# Editing an antibody Fv against a DUF192 protein

Target, a DUF192 domain-containing protein from Peptoclostridium: MKIKVAGEELILFSRARLANSFFKRFRGLMGIKGLPEGECLVITPCSSIHTFFMKFAIDAAFVDKDMRVLKIVKELRPGNTVMPVKGAYSVIEADSRFSPMKGLNVGDMLKLIDE

Starting antibody Fv: VH: DVQLQESGPSLVKPSQTLSLTCSVTGDVDAIYGLSWIRKFPGNRLEYMGFVTFNGLKYYNPSLKSRISITRDTSKNQYYLDLNSVTTEDTATYYCANIFDEYWGQGTLVTVSA VL: DIVLTQSPATLSVTPGNSVSLSCRASQSVNDDLHWYQQKSHESPRLLIKYASESASGIPSRFSGSGSGTDFTLSINSVETEDFGMYFCQQDYTPSITFGGGTKLEIK

Here is the predicted structure of the unmutated complex.
Amino acid sequence: MKIKVAGEELILFSRARLANSFFKRFRGLMGIKGLPEGECLVITPCSSIHTFFMKFAIDAAFVDKDMRVLKIVKELRPGNTVMPVKGAYSVIEADSRFSPMKGLNVGDMLKLIDE
Amino acid sequence: DVQLQESGPSLVKPSQTLSLTCSVTGDVDAIYGLSWIRKFPGNRLEYMGFVTFNGLKYYNPSLKSRISITRDTSKNQYYLDLNSVTTEDTATYYCANIFDEYWGQGTLVTVSA
Amino acid sequence: DIVLTQSPATLSVTPGNSVSLSCRASQSVNDDLHWYQQKSHESPRLLIKYASESASGIPSRFSGSGSGTDFTLSINSVETEDFGMYFCQQDYTPSITFGGGTKLEIK
Repeated sequence: MKIKVAGEELILFSRARLANSFFKRFRGLMGIKGLPEGECLVITPCSSIHTFFMKFAIDAAFVDKDMRVLKIVKELRPGNTVMPVKGAYSVIEADSRFSPMKGLNVGDMLKLIDE
Repeated sequence: DVQLQESGPSLVKPSQTLSLTCSVTGDVDAIYGLSWIRKFPGNRLEYMGFVTFNGLKYYNPSLKSRISITRDTSKNQYYLDLNSVTTEDTATYYCANIFDEYWGQGTLVTVSA
Repeated sequence: DIVLTQSPATLSVTPGNSVSLSCRASQSVNDDLHWYQQKSHESPRLLIKYASESASGIPSRFSGSGSGTDFTLSINSVETEDFGMYFCQQDYTPSITFGGGTKLEIK
């Protein structure tokens, strides 16, 4: 899967992986040394996250069911939590070192692309 | 490199509580939680439950009234208590990390009068 | 609970031949299906995770396929060390379940 900002041609993430089962959501990115540029993890359903046992800082975008950005947390270091975000249905997590979320704003509409 | 080791009694009388300890050594920070699994005579595996690093617990519904899984992170130990055992609880008991990647060697517990 | 049905219950094979073991789930588990080997007097050993991903250190003769409800573990050119029990496991839900197992034995 890929993710772009709706109405734009630029791909935000070229490889989005889905965590949509209990243990995939629980595992998240724990123990992994990082993610490649262009890769993200989409956790669904999800409204809060933690970074315990993480080995790298993440950028996280909280989105509603329509993929509207509700909150962006940048440079979230290991050992932290983000309290539940009202209205969030999914969280998009990426490696902060490749900061694809620098141009993303609250209220932006995102779109999943199956190809 | 994580090692898991079960310990406890090998013989328990019916109606008593079976209590086991899982000791974790090596890279203990790679353990995000712990599972208990048992293997009955006849090679049937049963997942008993888990506890996570942040205290979330799940128990197999068939055991829910009898099982308790707890942890002591200061000792890197996890505990299984199974109340009111019967001969049907005779099995080899294993602990494993929450993702079932690292398993202890198992301990045979016989429930017999 | 999600029931995992493994077949056959016992599979007799001459070393050097290839075999396939089946696991069928009572409802879709997506790719949250894992395969374990257990030899006599040993603990279970993870072989395949997420239906098709080889676990660390597992010989390439072991491979997995399938998704949803129908899954297969394949062993190409069975070796004498491969005899033992094979279990599938699903962790799609916290109510984790195992299949009944397939015994792989020498013919």

The site combines helical residues Phe22, Phe23, Lys24, Phe26 and Arg27 with loop residues Asn20, Ser21, Met30, Gly31, His50, Phe52 and Phe53. It is a greasy, aromatic surface with two positive charges.

Binder residues carry HC (heavy chain) or LC (light chain), and unlabelled residues are the target's. Numbering is sequential along each chain. All structures and binding effects here are computed, not measured. Each step edits the current lead, and its edits carry forward only if it takes over.

## Step 1: HC I98V, LC P94E

This variant is predicted to lose much of its affinity. In the lead, HC Ile98 rests against Phe23 and Phe26, and LC Pro94 against Phe22. Valine is shorter and glutamate adds charge, but no reliable bound structure emerges to show which matters.

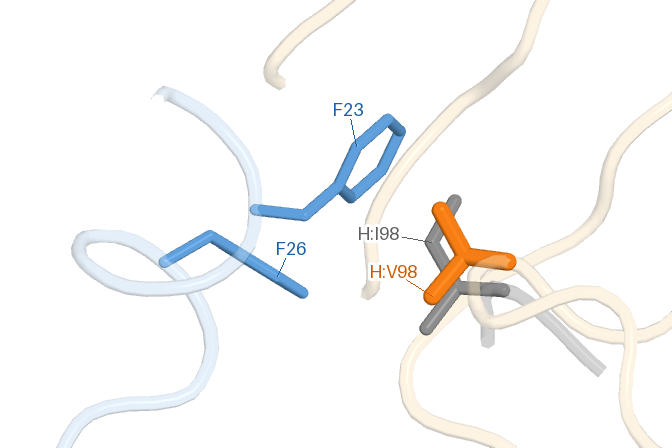
HC I98V near Phe23 and Phe26, with the old side chain gray, the new one orange and target residues blue. Here and below, any dashes link polar atoms that lie close in one sampled model; the description keeps to bonds found in a majority of the models.

## Step 2: HC T52F, HC F99Y

The binder bearing these edits falls far below the current lead in predicted binding. HC Thr52 touches Phe26, while HC Phe99 meets Phe23, Phe26 and Arg27. Added bulk around Phe26 may crowd the interface, though the variant's placement is too uncertain to tell.

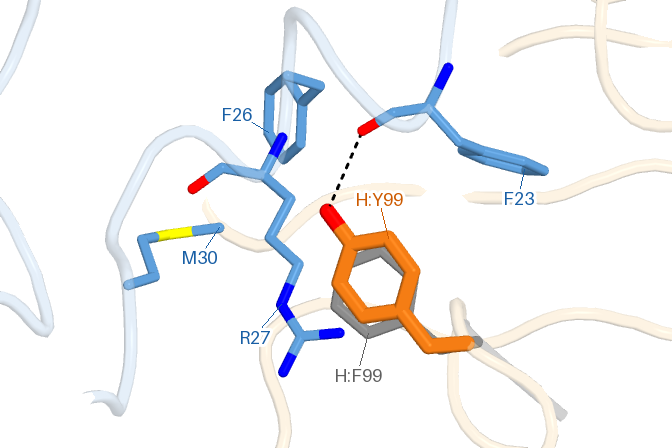
HC F99Y with Phe23, Phe26, Arg27 and Met30.

## Step 3: HC F53W, LC I96P

Once these edits are introduced, the Fv becomes a tighter predicted binder and takes the lead. In CDR-H2, HC Trp53 keeps Phe26, Phe52 and Phe53 but gives up His50, and HC Leu56 slips from Phe22. LC Pro96 inherits isoleucine's contact with Phe23. The broader indole may suit the aromatic cluster, although proline could also contribute.

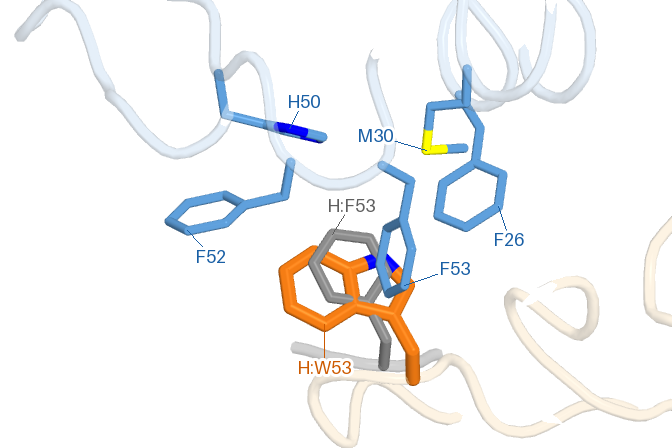
HC F53W among Phe26, Met30, His50, Phe52 and Phe53.

## Step 4: LC D32L, LC D91P

The prediction is a far worse binder, with no trustworthy placement. Leucine cannot reproduce LC Asp32's hydrogen bond to Ser21 or its salt bridge to Lys24. Proline may also strain CDR-L3, where LC Asp91 lay against Phe23.

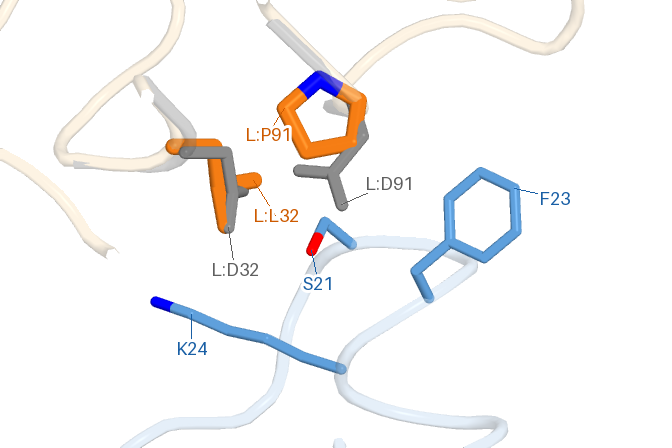
LC D32L and D91P, laid onto the earlier design's pose, with Ser21, Phe23 and Lys24.

## Step 5: HC Y32F, T52P, W53D, E101D

This variant loses affinity heavily in the prediction, and its pose is unresolved. HC Tyr32, Thr52 and Trp53 all contacted Phe26, and HC Glu101 paired with Arg27. Trading tryptophan for a charge among phenylalanines looks costly, but no edit is isolated.

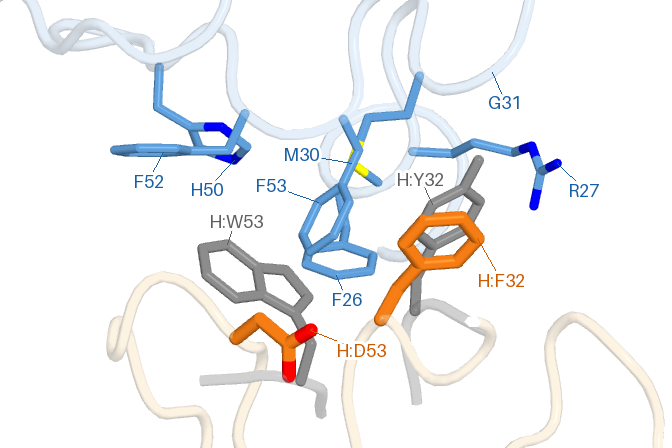
HC Y32F and W53D near Phe26, Met30, Phe52 and Phe53.

## Step 6: HC Y32F, HC F99L, LC D31S, LC Y50V

The binder with these edits is expected to trail the current lead badly. The light-chain edits remove the charge and the ring that held Lys24, while the heavy-chain edits trim side chains touching Phe26. Without a dependable structure, these remain possible causes only.

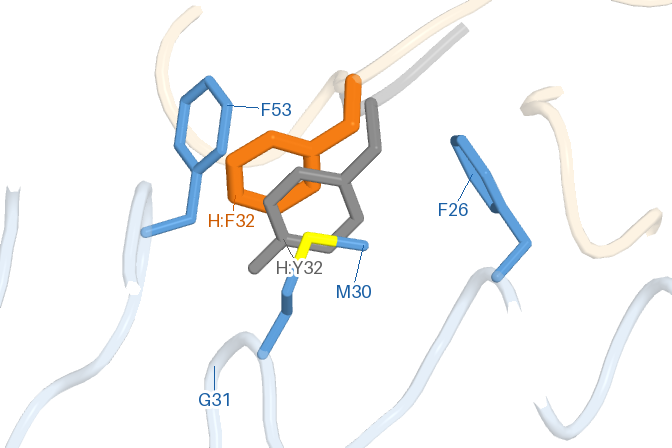
HC Y32F, laid onto the earlier design's pose, with Phe26, Met30, Gly31 and Phe53.

## Step 7: LC D91I, LC P94E

With these CDR-L3 edits, the Fv is predicted to bind more tightly and becomes the lead. LC Glu94 lies against Phe22 as proline did, so glutamate is tolerated here despite step 1. LC Ile91 only grazes Phe23. The contacts don't explain the gain, though removing a charge beside that ring may help.

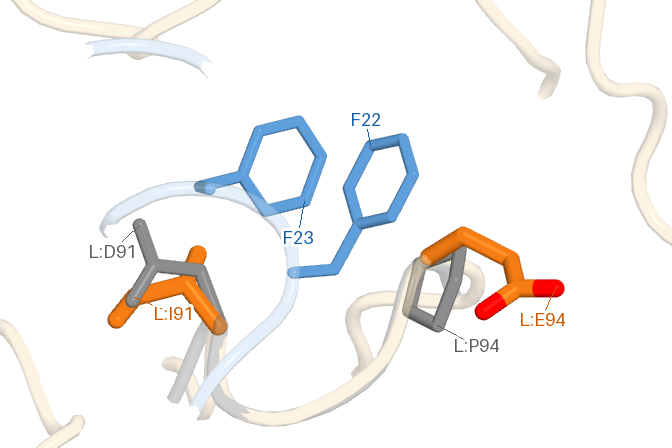
LC P94E and D91I beside Phe22 and Phe23.

## Step 8: HC E101W, LC Y92R

The computed result is a worse binder. HC Trp101 finds no lasting partner, and HC Asp100 takes over the salt bridge to Arg27. LC Arg92 keeps the backbone hydrogen bond with Phe22 but trades contact with Ser21 for a bond to Asn20's backbone. At Phe26, HC Leu56 moves in as HC Ile98 withdraws. The new contacts apparently fail to repay the losses.

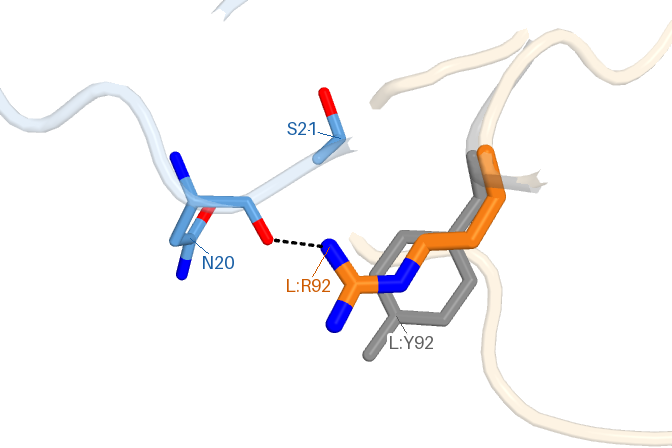
LC Y92R with Asn20 and Ser21.

## Step 9: HC I98L, LC D32P

Predicted affinity drops sharply for this variant, which has no credible docked arrangement. Leucine reshapes a contact with Phe26, and proline removes the carboxylate serving Ser21 and Lys24. The echo of step 4 suggests that LC Asp32 matters.

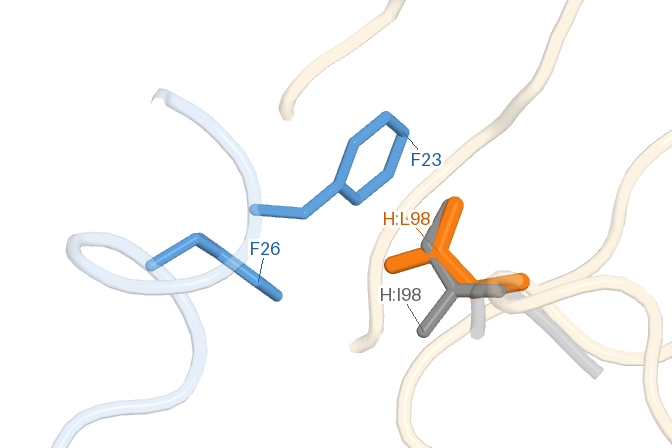
HC I98L with Phe23 and Phe26.

## Step 10: HC Y32D, HC F99Y

The binder carrying this pair underperforms the current lead in the prediction. HC Tyr99 keeps phenylalanine's partners. In CDR-H1, however, HC Asp32 merely brushes Phe26 and Met30 and loses Phe53, all of which tyrosine covered. A small charged group on this greasy patch is the likelier culprit.

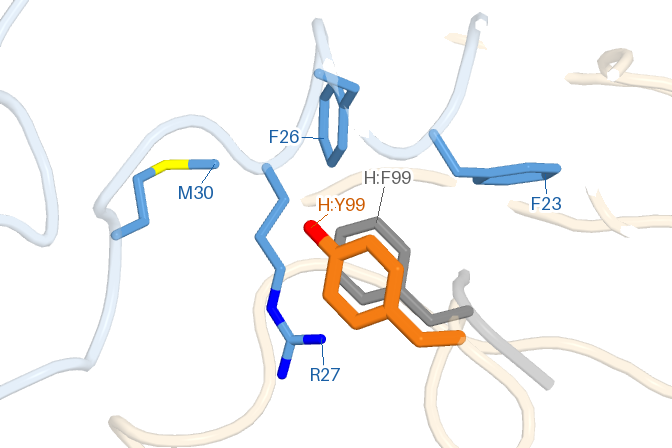
HC F99Y beside Phe23, Phe26, Arg27 and Met30.

## Step 11: HC Y32N, HC L56G, HC I98T, LC I91Y

After these edits, the Fv becomes a much weaker predicted binder with no settled pose. Asparagine and threonine put smaller, polar groups near Phe26, glycine drops a faint Phe22 contact, and tyrosine adds bulk beside Phe23. Any could contribute.

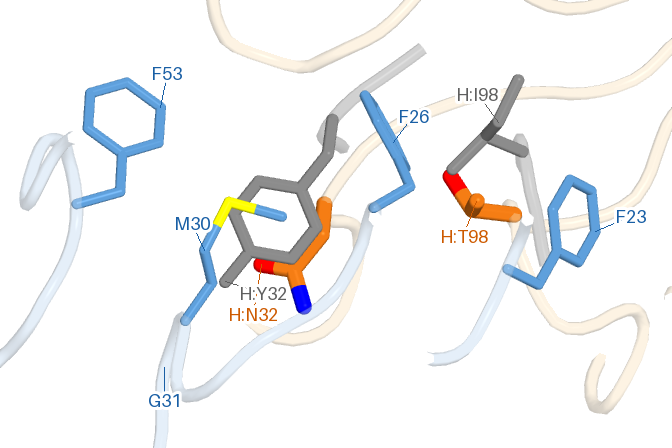
HC Y32N and I98T with Phe23, Phe26, Met30 and Phe53.

## Step 12: HC D29S, LC P96Q

The modelled outcome is a worse binder. HC Ser29 skims Phe53 as aspartate did, LC Gln96 still meets Phe23, and HC Leu56 regains Phe22. The contacts reveal little, but a flexible polar amide may suit Phe23 less well than proline.

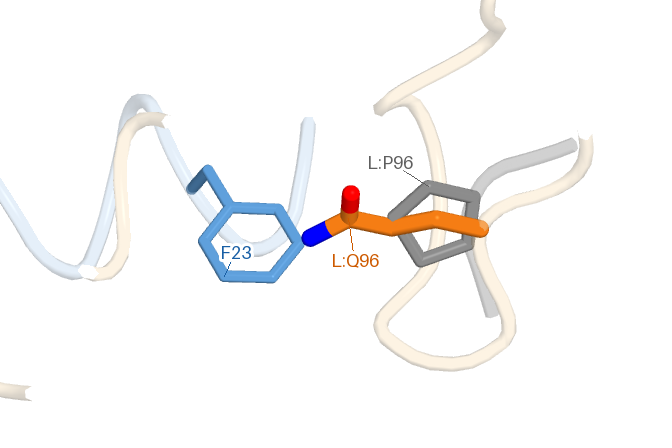
LC P96Q against Phe23.

## Step 13: HC L56K, HC I98V, LC A55V, LC Y92R

This variant gains predicted affinity and becomes the lead. HC Val98 keeps isoleucine's contact with Phe26, while HC Lys56 and LC Val55 make no persistent contact. LC Arg92 only grazes Asn20, Ser21 and Phe22, which is less contact than tyrosine made. HC Trp53 now reaches His50, perhaps reflecting better seating, but no single edit can be credited.

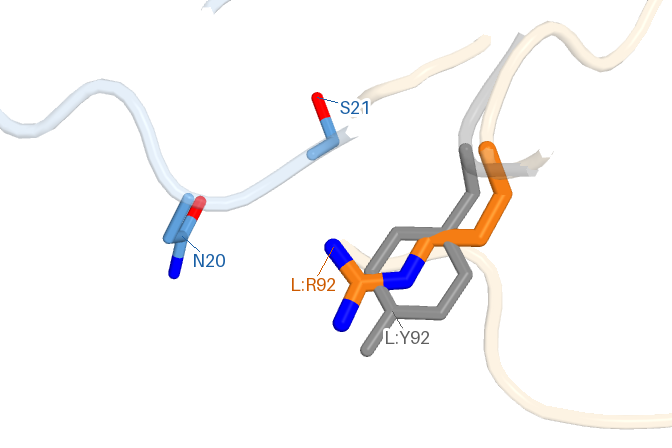
LC Y92R near Asn20 and Ser21.

## Step 14: HC F99L, LC Y50R

The binder bearing these edits is predicted to fall well short of the current lead. HC Leu99 retains Arg27 but loses Phe23 and Phe26. LC Arg50 still touches Lys24, now bringing positive charges together. Lost aromatic packing and repulsion probably both hurt.

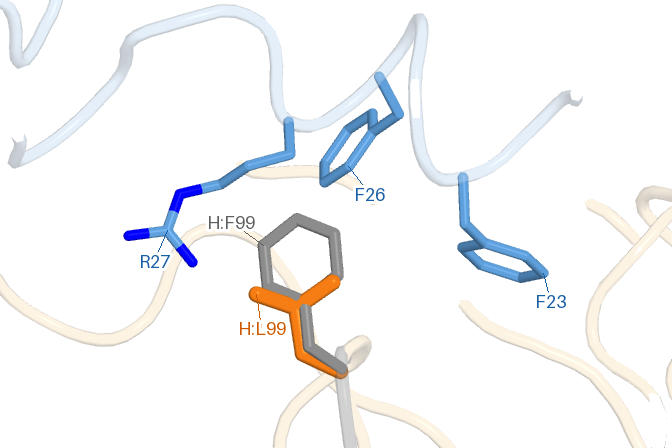
HC F99L with Phe23, Phe26 and Arg27.

## Step 15: HC D100G, HC E101W

Once these CDR-H3 edits are made, predicted binding tightens and the variant takes the lead. HC Trp101 replaces the salt bridge by lying against Arg27, a natural pairing of ring and cation, while HC Val98 leaves Phe26. Neither aspartate nor glycine at HC 100 makes lasting contact here. Glycine may let tryptophan settle where it could not in step 8, though other residues differ too.

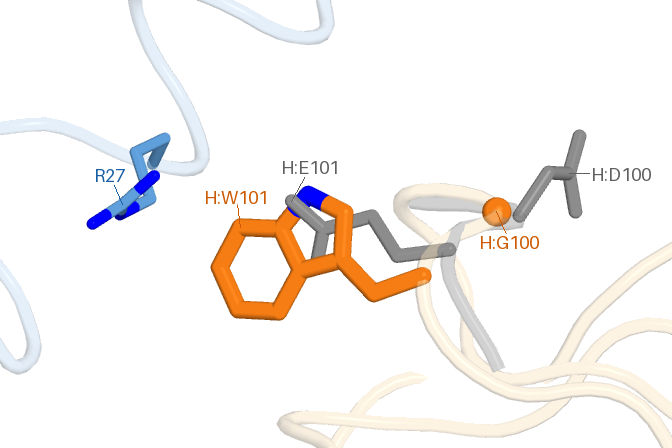
HC E101W and D100G beside Arg27.

## Step 16: HC Y32L, LC R92L

The calculation gives a worse binder. HC Leu32 keeps Met30 and Phe53 and adds Phe26, but HC Phe99 loses Phe23. LC Leu92 preserves the backbone bond to Phe22 while losing Ser21, which arginine contacts in the current lead. LC Lys49 also approaches the like-charged Arg27. These shifts may outweigh the added contact.

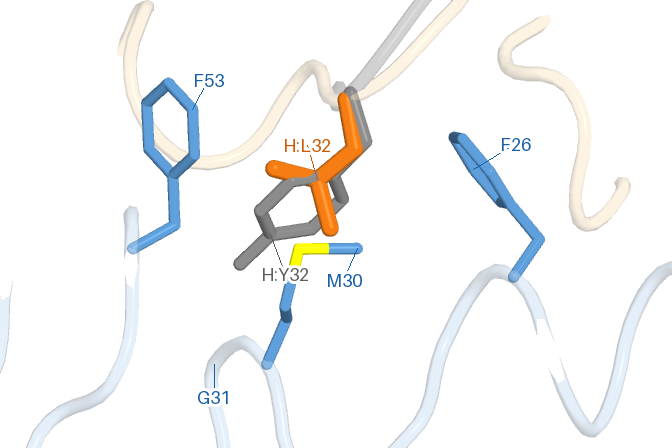
HC Y32L with Phe26, Met30, Gly31 and Phe53.

## What this target wants

The best design comes from step 15, with a confidently modelled interface and far better predicted binding than the start. It carries HC F53W, L56K, I98V, D100G and E101W, plus LC A55V, D91I, Y92R, P94E and I96P.

Final sequence: VH: DVQLQESGPSLVKPSQTLSLTCSVTGDVDAIYGLSWIRKFPGNRLEYMGFVTWNGKKYYNPSLKSRISITRDTSKNQYYLDLNSVTTEDTATYYCANVFGWYWGQGTLVTVSA VL: DIVLTQSPATLSVTPGNSVSLSCRASQSVNDDLHWYQQKSHESPRLLIKYASESVSGIPSRFSGSGSGTDFTLSINSVETEDFGMYFCQQIRTESPTFGGGTKLEIK

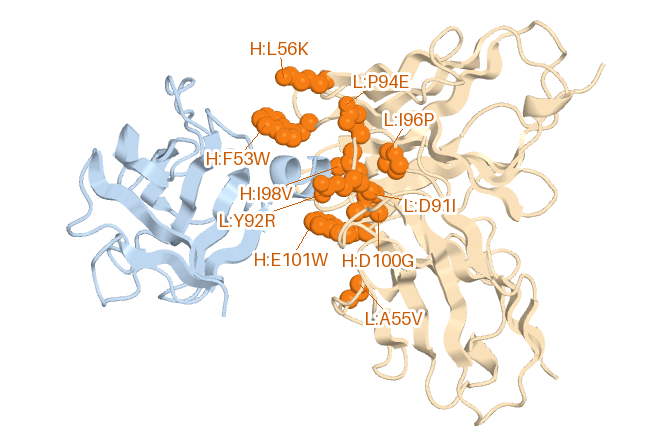
The final complex, with the target pale blue, the binder pale orange and side chains that differ from the start as orange spheres.

The predictions favor aromatic cover for the hydrophobic surface: HC Phe50 on Phe22 and Phe23, HC Phe99 on Phe23 and Phe26, HC Trp53 on the cluster around Phe52, and HC Tyr32 on Met30 and Phe53. Compact, nonpolar LC Ile91 and Pro96 complete the contacts with Phe23.

Around Lys24, they favor acidic LC Asp31 and aromatic LC Tyr50, with LC Asp32 bonding to Ser21. Arg27 accepts either a carboxylate or, alongside HC Gly100, a tryptophan at HC 101.

The changes to avoid are small polar residues at HC 32 or 53, shrinking HC Phe99, replacing LC Asp32, and placing positive charge beside Lys24. Each was tested with other edits, and context matters: HC I98V, HC E101W, LC Y92R and LC P94E all appear in both weaker and stronger predicted binders.